# Side-chain replacements in a minibinder against FliS

The target is the flagellar secretion chaperone FliS from Oceanospirillales.

Target sequence: MYTKGAKEYSQVSLQTEVMSADPHKLILMLMEGALTRLAMAKAHIEQNDIEAKNVKLSKAADIISALQESLDHDKGGEISANLERLYDYMTRRIFQANVHNDIDIINEVMGLMLEVKAGWEGIRSDFEQLKSQGKVAEAKVGNGLSV

Starting binder sequence: MRREFSLEEMFRRRRRAAERGKNPEAYSPANIAAELARALNEFMRQFGEAMGEGMSEEERLKLAYRVLILLDPENAEEYRRQFARDYAEFLRRQ

This is the structural model for those sequences.
Amino acid sequence: MYTKGAKEYSQVSLQTEVMSADPHKLILMLMEGALTRLAMAKAHIEQNDIEAKNVKLSKAADIISALQESLDHDKGGEISANLERLYDYMTRRIFQANVHNDIDIINEVMGLMLEVKAGWEGIRSDFEQLKSQGKVAEAKVGNGLSV
Amino acid sequence: MRREFSLEEMFRRRRRAAERGKNPEAYSPANIAAELARALNEFMRQFGEAMGEGMSEEERLKLAYRVLILLDPENAEEYRRQFARDYAEFLRRQ
Repeated sequence: MYTKGAKEYSQVSLQTEVMSADPHKLILMLMEGALTRLAMAKAHIEQNDIEAKNVKLSKAADIISALQESLDHDKGGEISANLERLYDYMTRRIFQANVHNDIDIINEVMGLMLEVKAGWEGIRSDFEQLKSQGKVAEAKVGNGLSV
Repeated sequence: MRREFSLEEMFRRRRRAAERGKNPEAYSPANIAAELARALNEFMRQFGEAMGEGMSEEERLKLAYRVLILLDPENAEEYRRQFARDYAEFLRRQ
């Protein structure tokens, strides 16, 4: 009976967070999940735990595939095509990191995901701020936006 | 480099503007900031649409359960059963 109660609380907390999440939050959770698994894979390489590293890299690739599947090419135009190519690249690099136990490749993929995540987070924050200020970016050009 | 792909698009727009105009005022700090703000706003709209911001409640329900399975695969069969019940209920309300 080591951690059953703690596991059940953690599972309930995750379910509650996911089931109440809007699409933006759901996508954000996937990005964070991929980053976490990539970081764990690095640690497993450092600990010489090849089996655990394989599992974590595979899970990260699965998550990135889901992000790719979430793209809306009908509405996203050139940006969704670019994101699809970026996600494809990341998956291929994860495969190479797995074959070579290469932490530098994992760091490369994490860096790319962090850039996408920052852009995704910025959309929520900036979008809500712009709405409360009545389309400041559309009507008034200037230094009111943070990147 | 928190927004490198955004910056790349902004610099691409700036380069195109320079090629069209050749106006020294077009490169003033105020004009550069204006171009960056317009590019950022357009990028944010397209990025949100590309990433599924406008997905239906049905699509959101499916994504939510996929997120649970991906993040907590040890309970995947439980999540599949929960999805089956929740999806049936969603269909009945339609």

All structures and outcomes below are computed predictions, and none has been measured.

## E53I

Binder Glu53, in the loop after helix 2, only grazes target Pro23. With isoleucine there, the modelled interaction gets much stronger, and this variant becomes the current lead.

The binder shifts, and Ile53 packs against target Trp120 and Phe127. These aromatic rings probably suit a branched hydrocarbon better than a carboxylate, which is costly to shield from water.

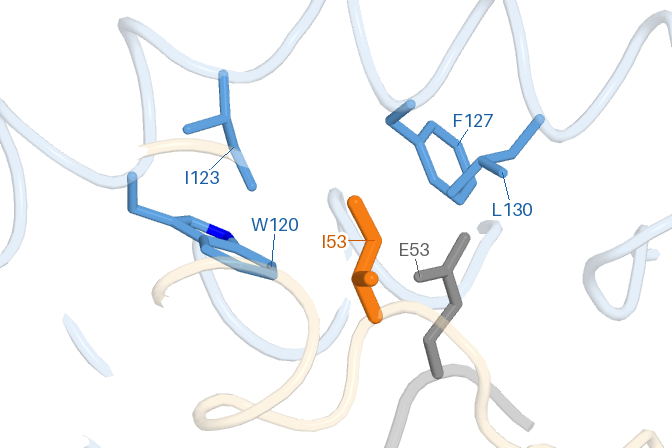
E53I near Trp120, Ile123, Phe127 and Leu130, with the old side chain gray, the new one orange and target residues blue. Throughout, dashed lines are the polar contacts of just the one model drawn; only those that persist from model to model count as bonds in the text.

## F47N and L70Y

Binder Phe47, in helix 2, lies against target Leu83, Gly119 and Trp120, while Leu70, in helix 3, meets target Asp62 and Ile63. The modelled interaction is far weaker with both replaced.

In the altered pose, Asn47 has no lasting contact, and Tyr70 trades target Ile63 for Ala66. A small amide is probably a poor substitute for the phenyl ring, although either replacement could be responsible.

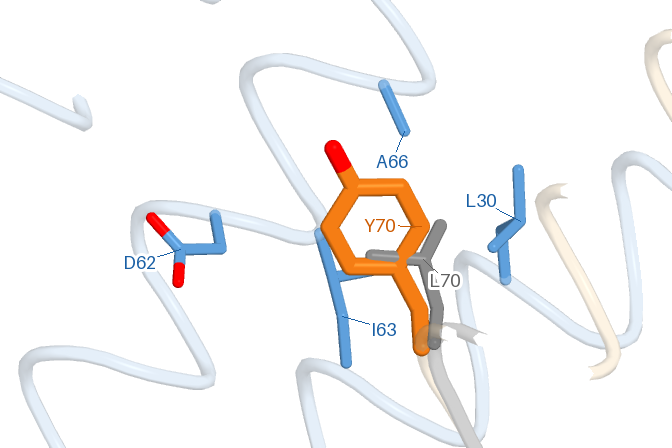
L70Y with target Leu30, Asp62, Ile63 and Ala66.

## A50L and L63G

Binder Ala50, in helix 2, sits against target Gly76, Ile79 and Ser80 and forms a backbone-to-backbone hydrogen bond with target Asp72. Binder Leu63, in helix 3, rests on target Leu26. Replacing both greatly weakens the modelled interaction.

The binder moves, Leu50 keeps no stable contact, and Gly63 hardly reaches target Leu26. Crowding at position 50 and lost packing at 63 may both contribute.

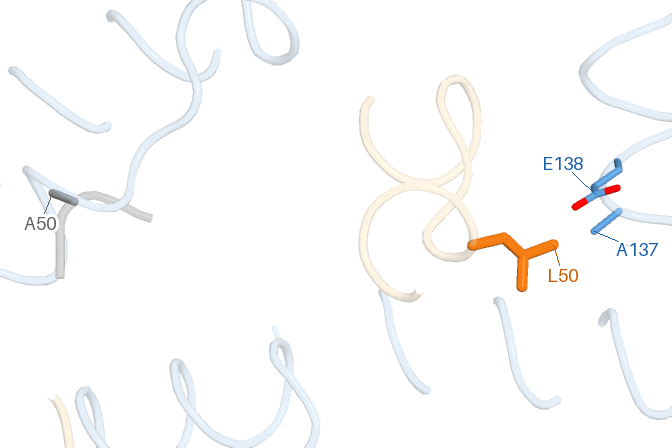
A50L with target Ala137 and Glu138, the old binder superimposed on the new pose.

## F43V and R60D

Binder Phe43, in helix 2, covers target Ile79. Arg60, in helix 3, hydrogen-bonds to the backbone of target Ala21 and lies along Pro23, Ala137 and Ala139. This variant has a much weaker modelled interaction.

The pose changes, leaving Val43 and Asp60 only brushing target Ile79 and Pro23, respectively. Both side chains may be too short, but their effects are not separated here.

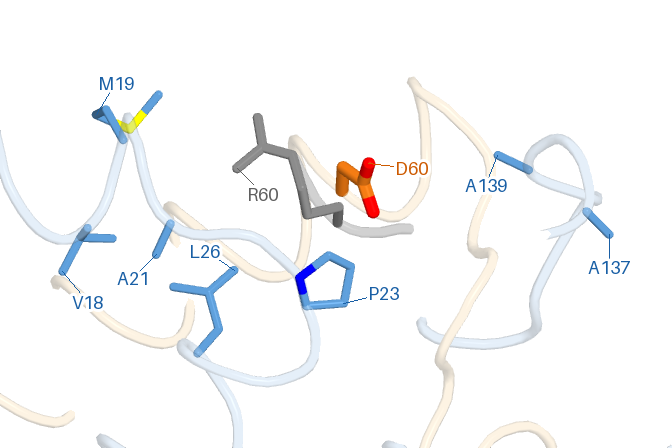
R60D with target Val18, Met19, Ala21, Pro23, Leu26, Ala137 and Ala139.

## G48W and A64L

Binder Gly48, in helix 2, lightly touches target Trp120 and Ile123, and Ala64, in helix 3, contacts target Leu26. The modelled interaction gets far weaker, and no reliable placement of the binder emerges.

New contacts therefore cannot be assigned. Added bulk at one or both sites may prevent a close fit or disturb the binder's fold.

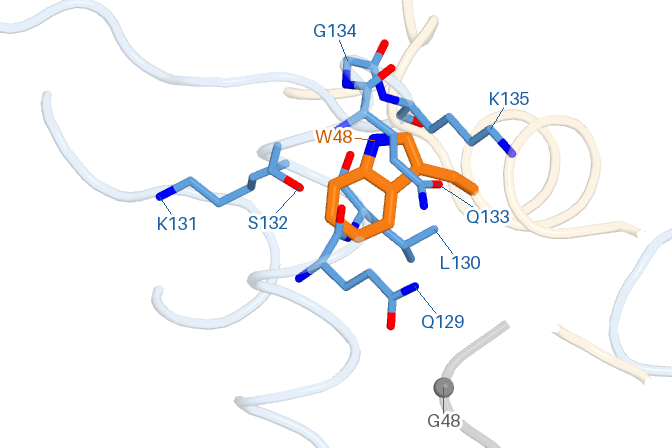
G48W with target Gln129 through Lys135, the variant superimposed on the earlier design's pose.

## E35D and V67L

Binder Glu35, in helix 2, has no persistent target contact, whereas Val67, in helix 3, nestles against target Val18 and Leu30. The modelled interaction is essentially unchanged, so the current lead stays.

Asp35 remains off the interface, and Leu67 keeps both partners while adding target Met29. This hydrophobic patch seems to accept either aliphatic side chain.

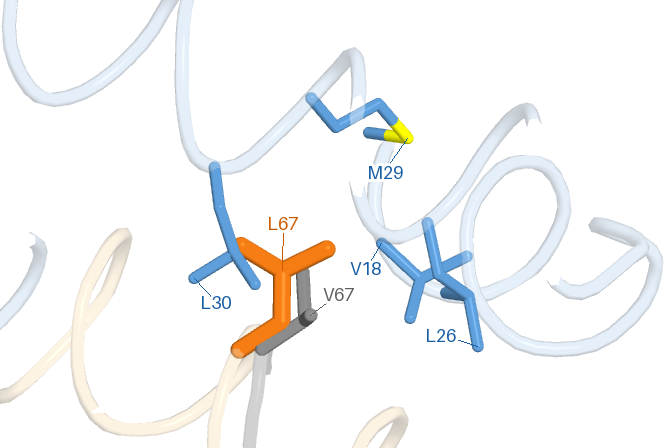
V67L with target Val18, Leu26, Met29 and Leu30.

## G48Y and E78N

Binder Gly48 skims target Trp120 and Ile123, and binder Glu78, in helix 4, hydrogen-bonds to target Gln11. The pair of replacements leaves the modelled interaction much weaker.

Tyr48 reaches target Phe127 and Val136 in a displaced pose, and Asn78 loses the hydrogen bond. Both variants with an aromatic ring at 48 fare badly, suggesting limited room, though each carries a second replacement.

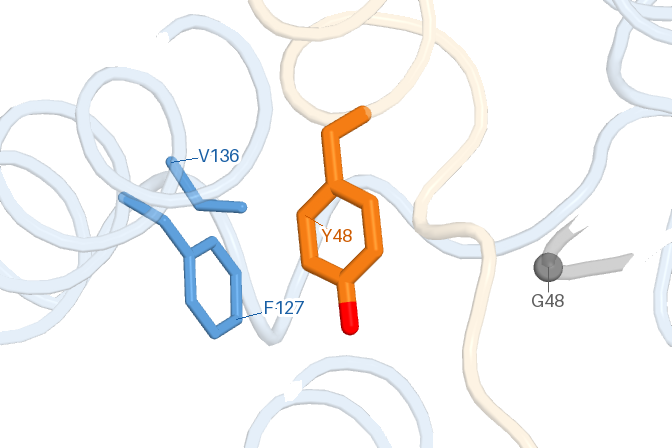
G48Y with target Phe127 and Val136, the old binder superimposed on the new pose.

## E49K

Binder Glu49, in helix 2, makes only glancing contact with target Asp72 and Lys75. Reversing its charge sharply weakens the modelled interaction.

Lys49 ends up against target Leu130, and the repositioned Phe47 of the binder leaves target Leu83 and Gly119. Repulsion from target Lys75 is possible, but the nearby aspartate should favor lysine, so the contacts offer no clear explanation.

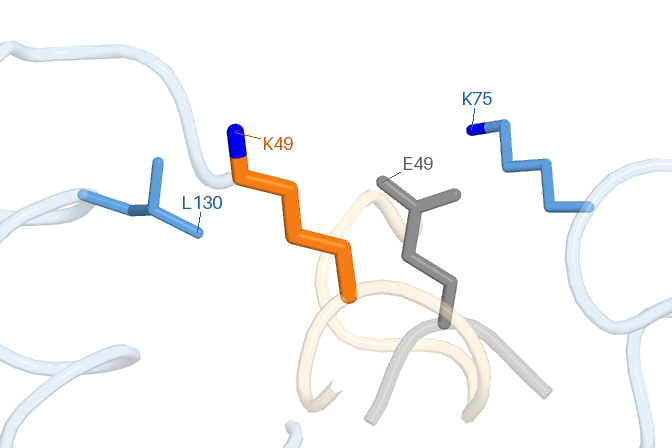
E49K with target Lys75 and Leu130.

## L63A

Binder Leu63 packs against target Leu26. Trimming it to alanine is enough to make the modelled interaction far weaker.

Ala63 scarcely touches that leucine, and as the pose shifts, binder Met44 and Phe47 also lose contacts. Together with the glycine variant, this suggests that a sizeable hydrophobic side chain here helps seat the whole binder.

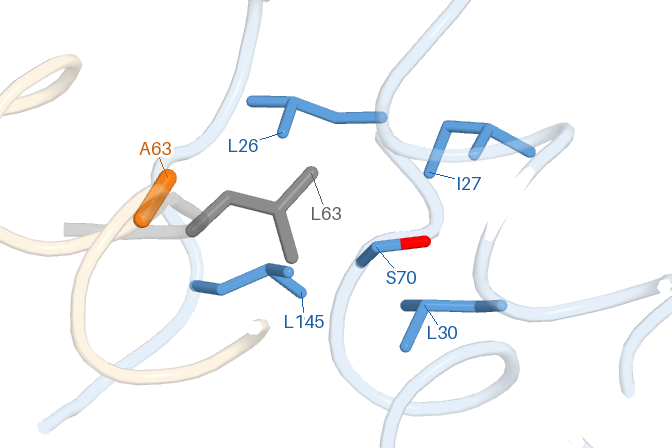
L63A with target Leu26, Ile27, Leu30, Ser70 and Leu145.

## L71R and E74L

Binder Leu71, at the end of helix 3, makes a backbone hydrogen bond with target Arg37, and Glu74, in the following loop, forms a salt bridge with target Lys7. The modelled interaction stays about the same, and neither replacement is kept.

Arg71 lies on target Leu14 and pairs with target Glu17, while Leu74 finds no regular partner. One salt bridge may simply compensate for the other.

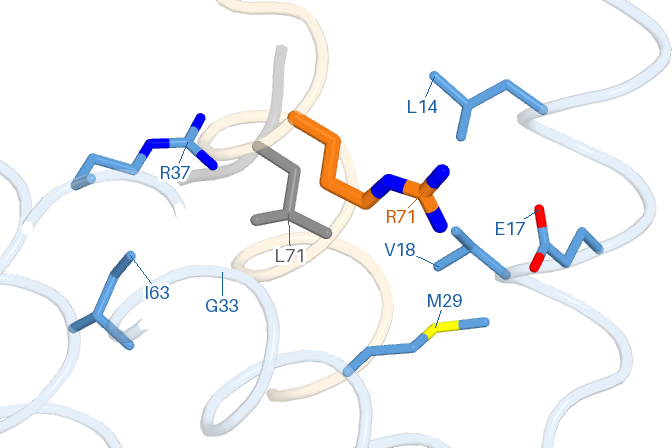
L71R with target Leu14, Glu17, Val18, Met29, Gly33, Arg37 and Ile63.

## A50V

Binder Ala50 fits against target Gly76, Ile79 and Ser80, with its backbone bonded to target Asp72. Valine makes the modelled interaction much weaker.

The binder is displaced, and Val50 retains only a faint contact with target Gly76. As with leucine, the likely problem is size: the backbones approach so closely that little more than a methyl group fits.

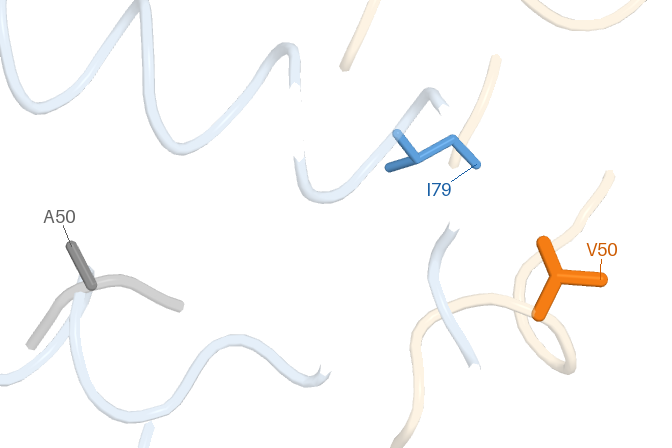
A50V with target Ile79, the old binder superimposed on the new pose.

## F47Y and S56A

Binder Phe47 occupies the surface formed by target Leu83, Gly119 and Trp120, and Ser56, in the loop before helix 3, just reaches target Ala137. A large weakening of the modelled interaction follows these replacements.

Neither new residue holds a contact in the shifted pose, and binder Ala50 loses its backbone hydrogen bond. Tyrosine and asparagine both bring a polar group to position 47, which this nonpolar site may reject, although neither is tested alone.

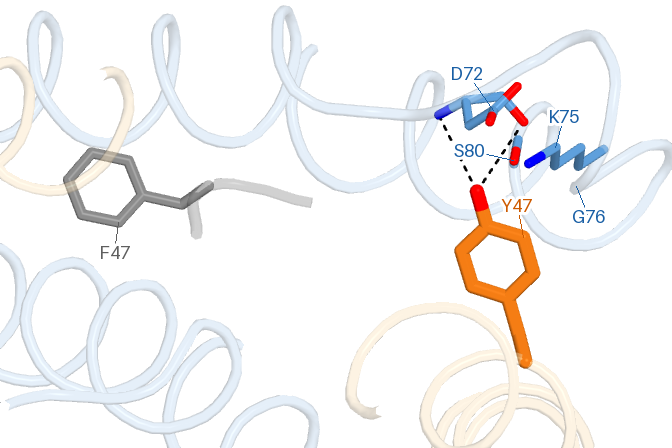
F47Y with target Asp72, Lys75, Gly76 and Ser80, the old binder superimposed on the new pose.

## R60D

Binder Arg60, which bonds to the backbone of target Ala21 and contacts Pro23, Ala137 and Ala139, is now replaced alone. The modelled interaction again gets much weaker.

The pose moves, and Asp60 keeps only target Pro23. Aspartate lacks arginine's reach and cannot donate a side-chain hydrogen bond to a backbone carbonyl, which probably explains the loss. This replacement could account for the earlier paired result, leaving the effect of F43V unknown.

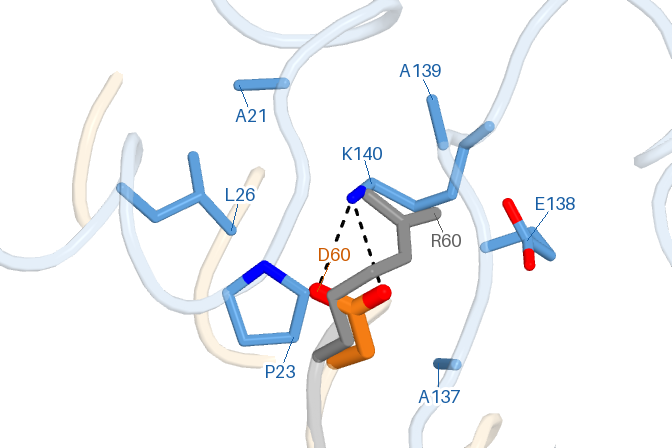
R60D with target Ala21, Pro23, Leu26 and Ala137 through Lys140.

## E49K and M51W

Binder Glu49 sits at the fringe of target Asp72 and Lys75, and Met51, also in helix 2, packs against target Leu83 and Trp120. The modelled interaction gets weaker, though less drastically than with E49K alone.

In a changed pose, Lys49 grazes target Ile123, and Trp51 contacts target Leu71 and Trp120. The large ring may recover some hydrophobic packing, but its effect without E49K is unknown.

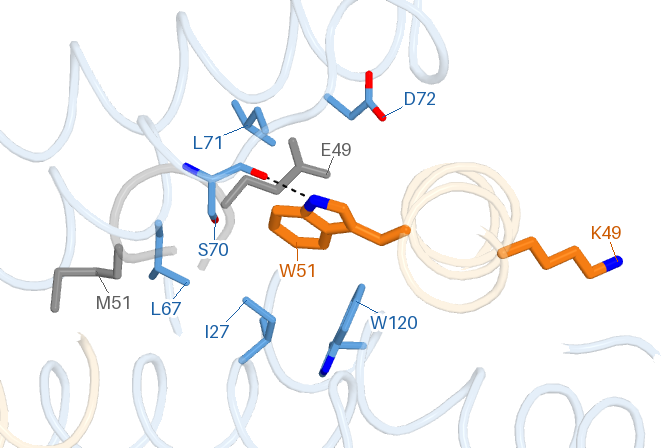
M51W and E49K with target Ile27, Leu67, Ser70, Leu71, Asp72 and Trp120, the old binder superimposed on the new pose.

## E57D

Binder Glu57, at the start of helix 3, brushes target Ala137 and Glu138. Shortening it makes no appreciable difference to the modelled interaction, and the current lead is retained.

Asp57 has no consistent contact, so the original light touch probably contributes little.

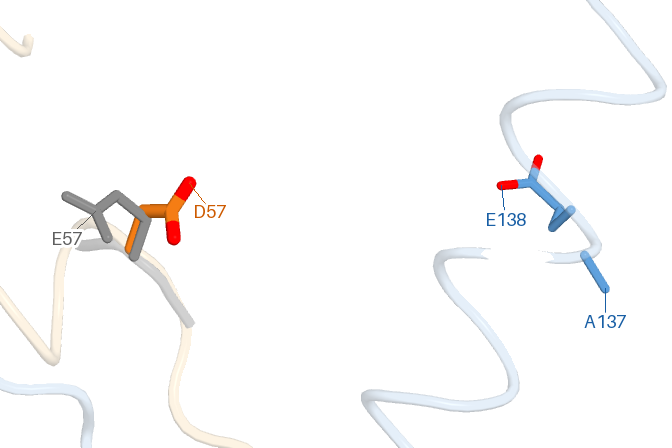
E57D with target Ala137 and Glu138.

## A17V and Q82R

Binder Ala17, in helix 1, has no stable target contact, and Gln82, in helix 4, only lightly meets target Gln15 in the current lead. The modelled interaction gets stronger, and both replacements are carried forward alongside E53I.

Arg82 hydrogen-bonds to target Gln15, while Val17 still has no regular partner. Arginine's longer reach is a plausible cause, but an indirect effect of valine cannot be excluded.

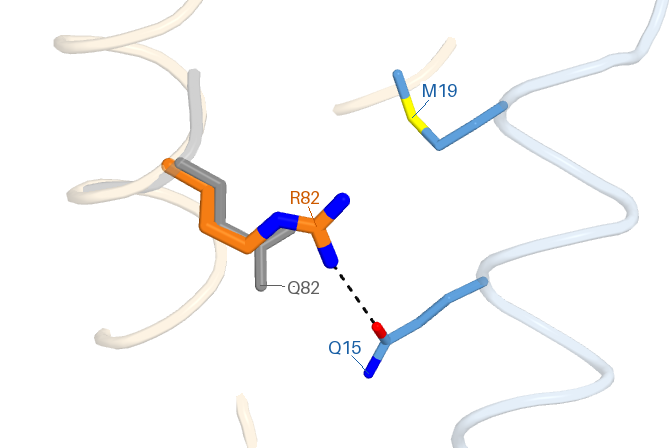
Q82R with target Gln15 and Met19.

## R14M and Q46E

Binder Arg14, in helix 1, makes no sustained target contact, and Gln46, in helix 2, barely meets target Ile79. With these replacements the modelled interaction strengthens, and the variant becomes the current lead.

Met14 packs against target Val116, while Glu46 remains peripheral. Elsewhere in helix 1, binder Leu7 and Met10 gain contact with target Asn82, and Met10 also with target Leu83. Exchanging a charge for a flexible nonpolar chain may help this helix settle, though neither replacement is isolated.

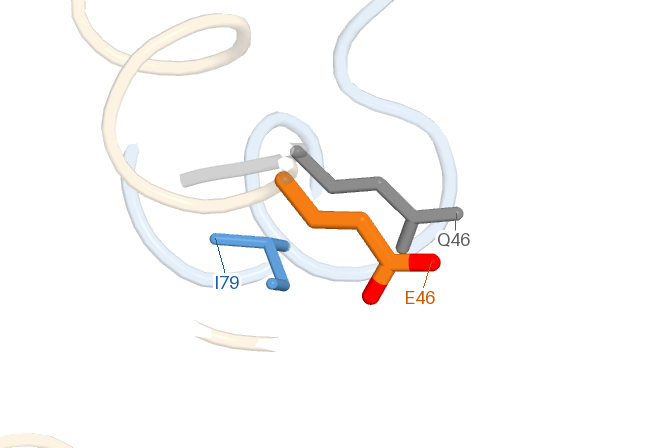
Q46E with target Ile79.

## The best design

The best design combines R14M, A17V, Q46E, E53I and Q82R. Its modelled interaction is much stronger than that of the starting binder, and its interface is predicted with confidence.

Final binder sequence: MRREFSLEEMFRRMRRVAERGKNPEAYSPANIAAELARALNEFMREFGEAMGIGMSEEERLKLAYRVLILLDPENAEEYRRRFARDYAEFLRRQ

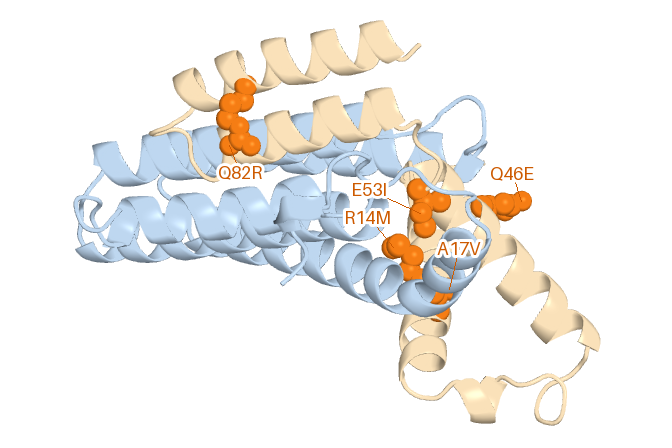
The final complex, with the target pale blue, the binder pale orange and side chains that differ from the start as orange spheres.

## What the predictions favor against FliS

The predictions favor hydrophobic packing on two target surfaces. On the first, binder Phe47 and Met51 meet target Leu83 and Trp120, Ile53 meets target Trp120 and Phe127, and Met14 meets target Val116. Isoleucine at 53 is the only improvement traceable to a single replacement. On the second, binder Leu63 covers target Leu26, and either valine or leucine at 67 suits target Val18 and Leu30.

Around these surfaces, the models favor alanine at binder position 50, where the backbone bonds to target Asp72, and long hydrogen-bond donors: Arg60 for the backbone of target Ala21 and, less certainly, Arg82 for target Gln15. Binder positions 35, 57, 71 and 74 appear more tolerant.

The clearest replacements to avoid are added bulk at binder position 50, a small residue at 63, aspartate at 60 and lysine at 49. Paired replacements also argue, more tentatively, against polar groups at 47 and aromatic rings at 48. New contacts alone are a poor guide, since many variants with weaker predicted binding gain some while pulling helix 2 away from its original partners.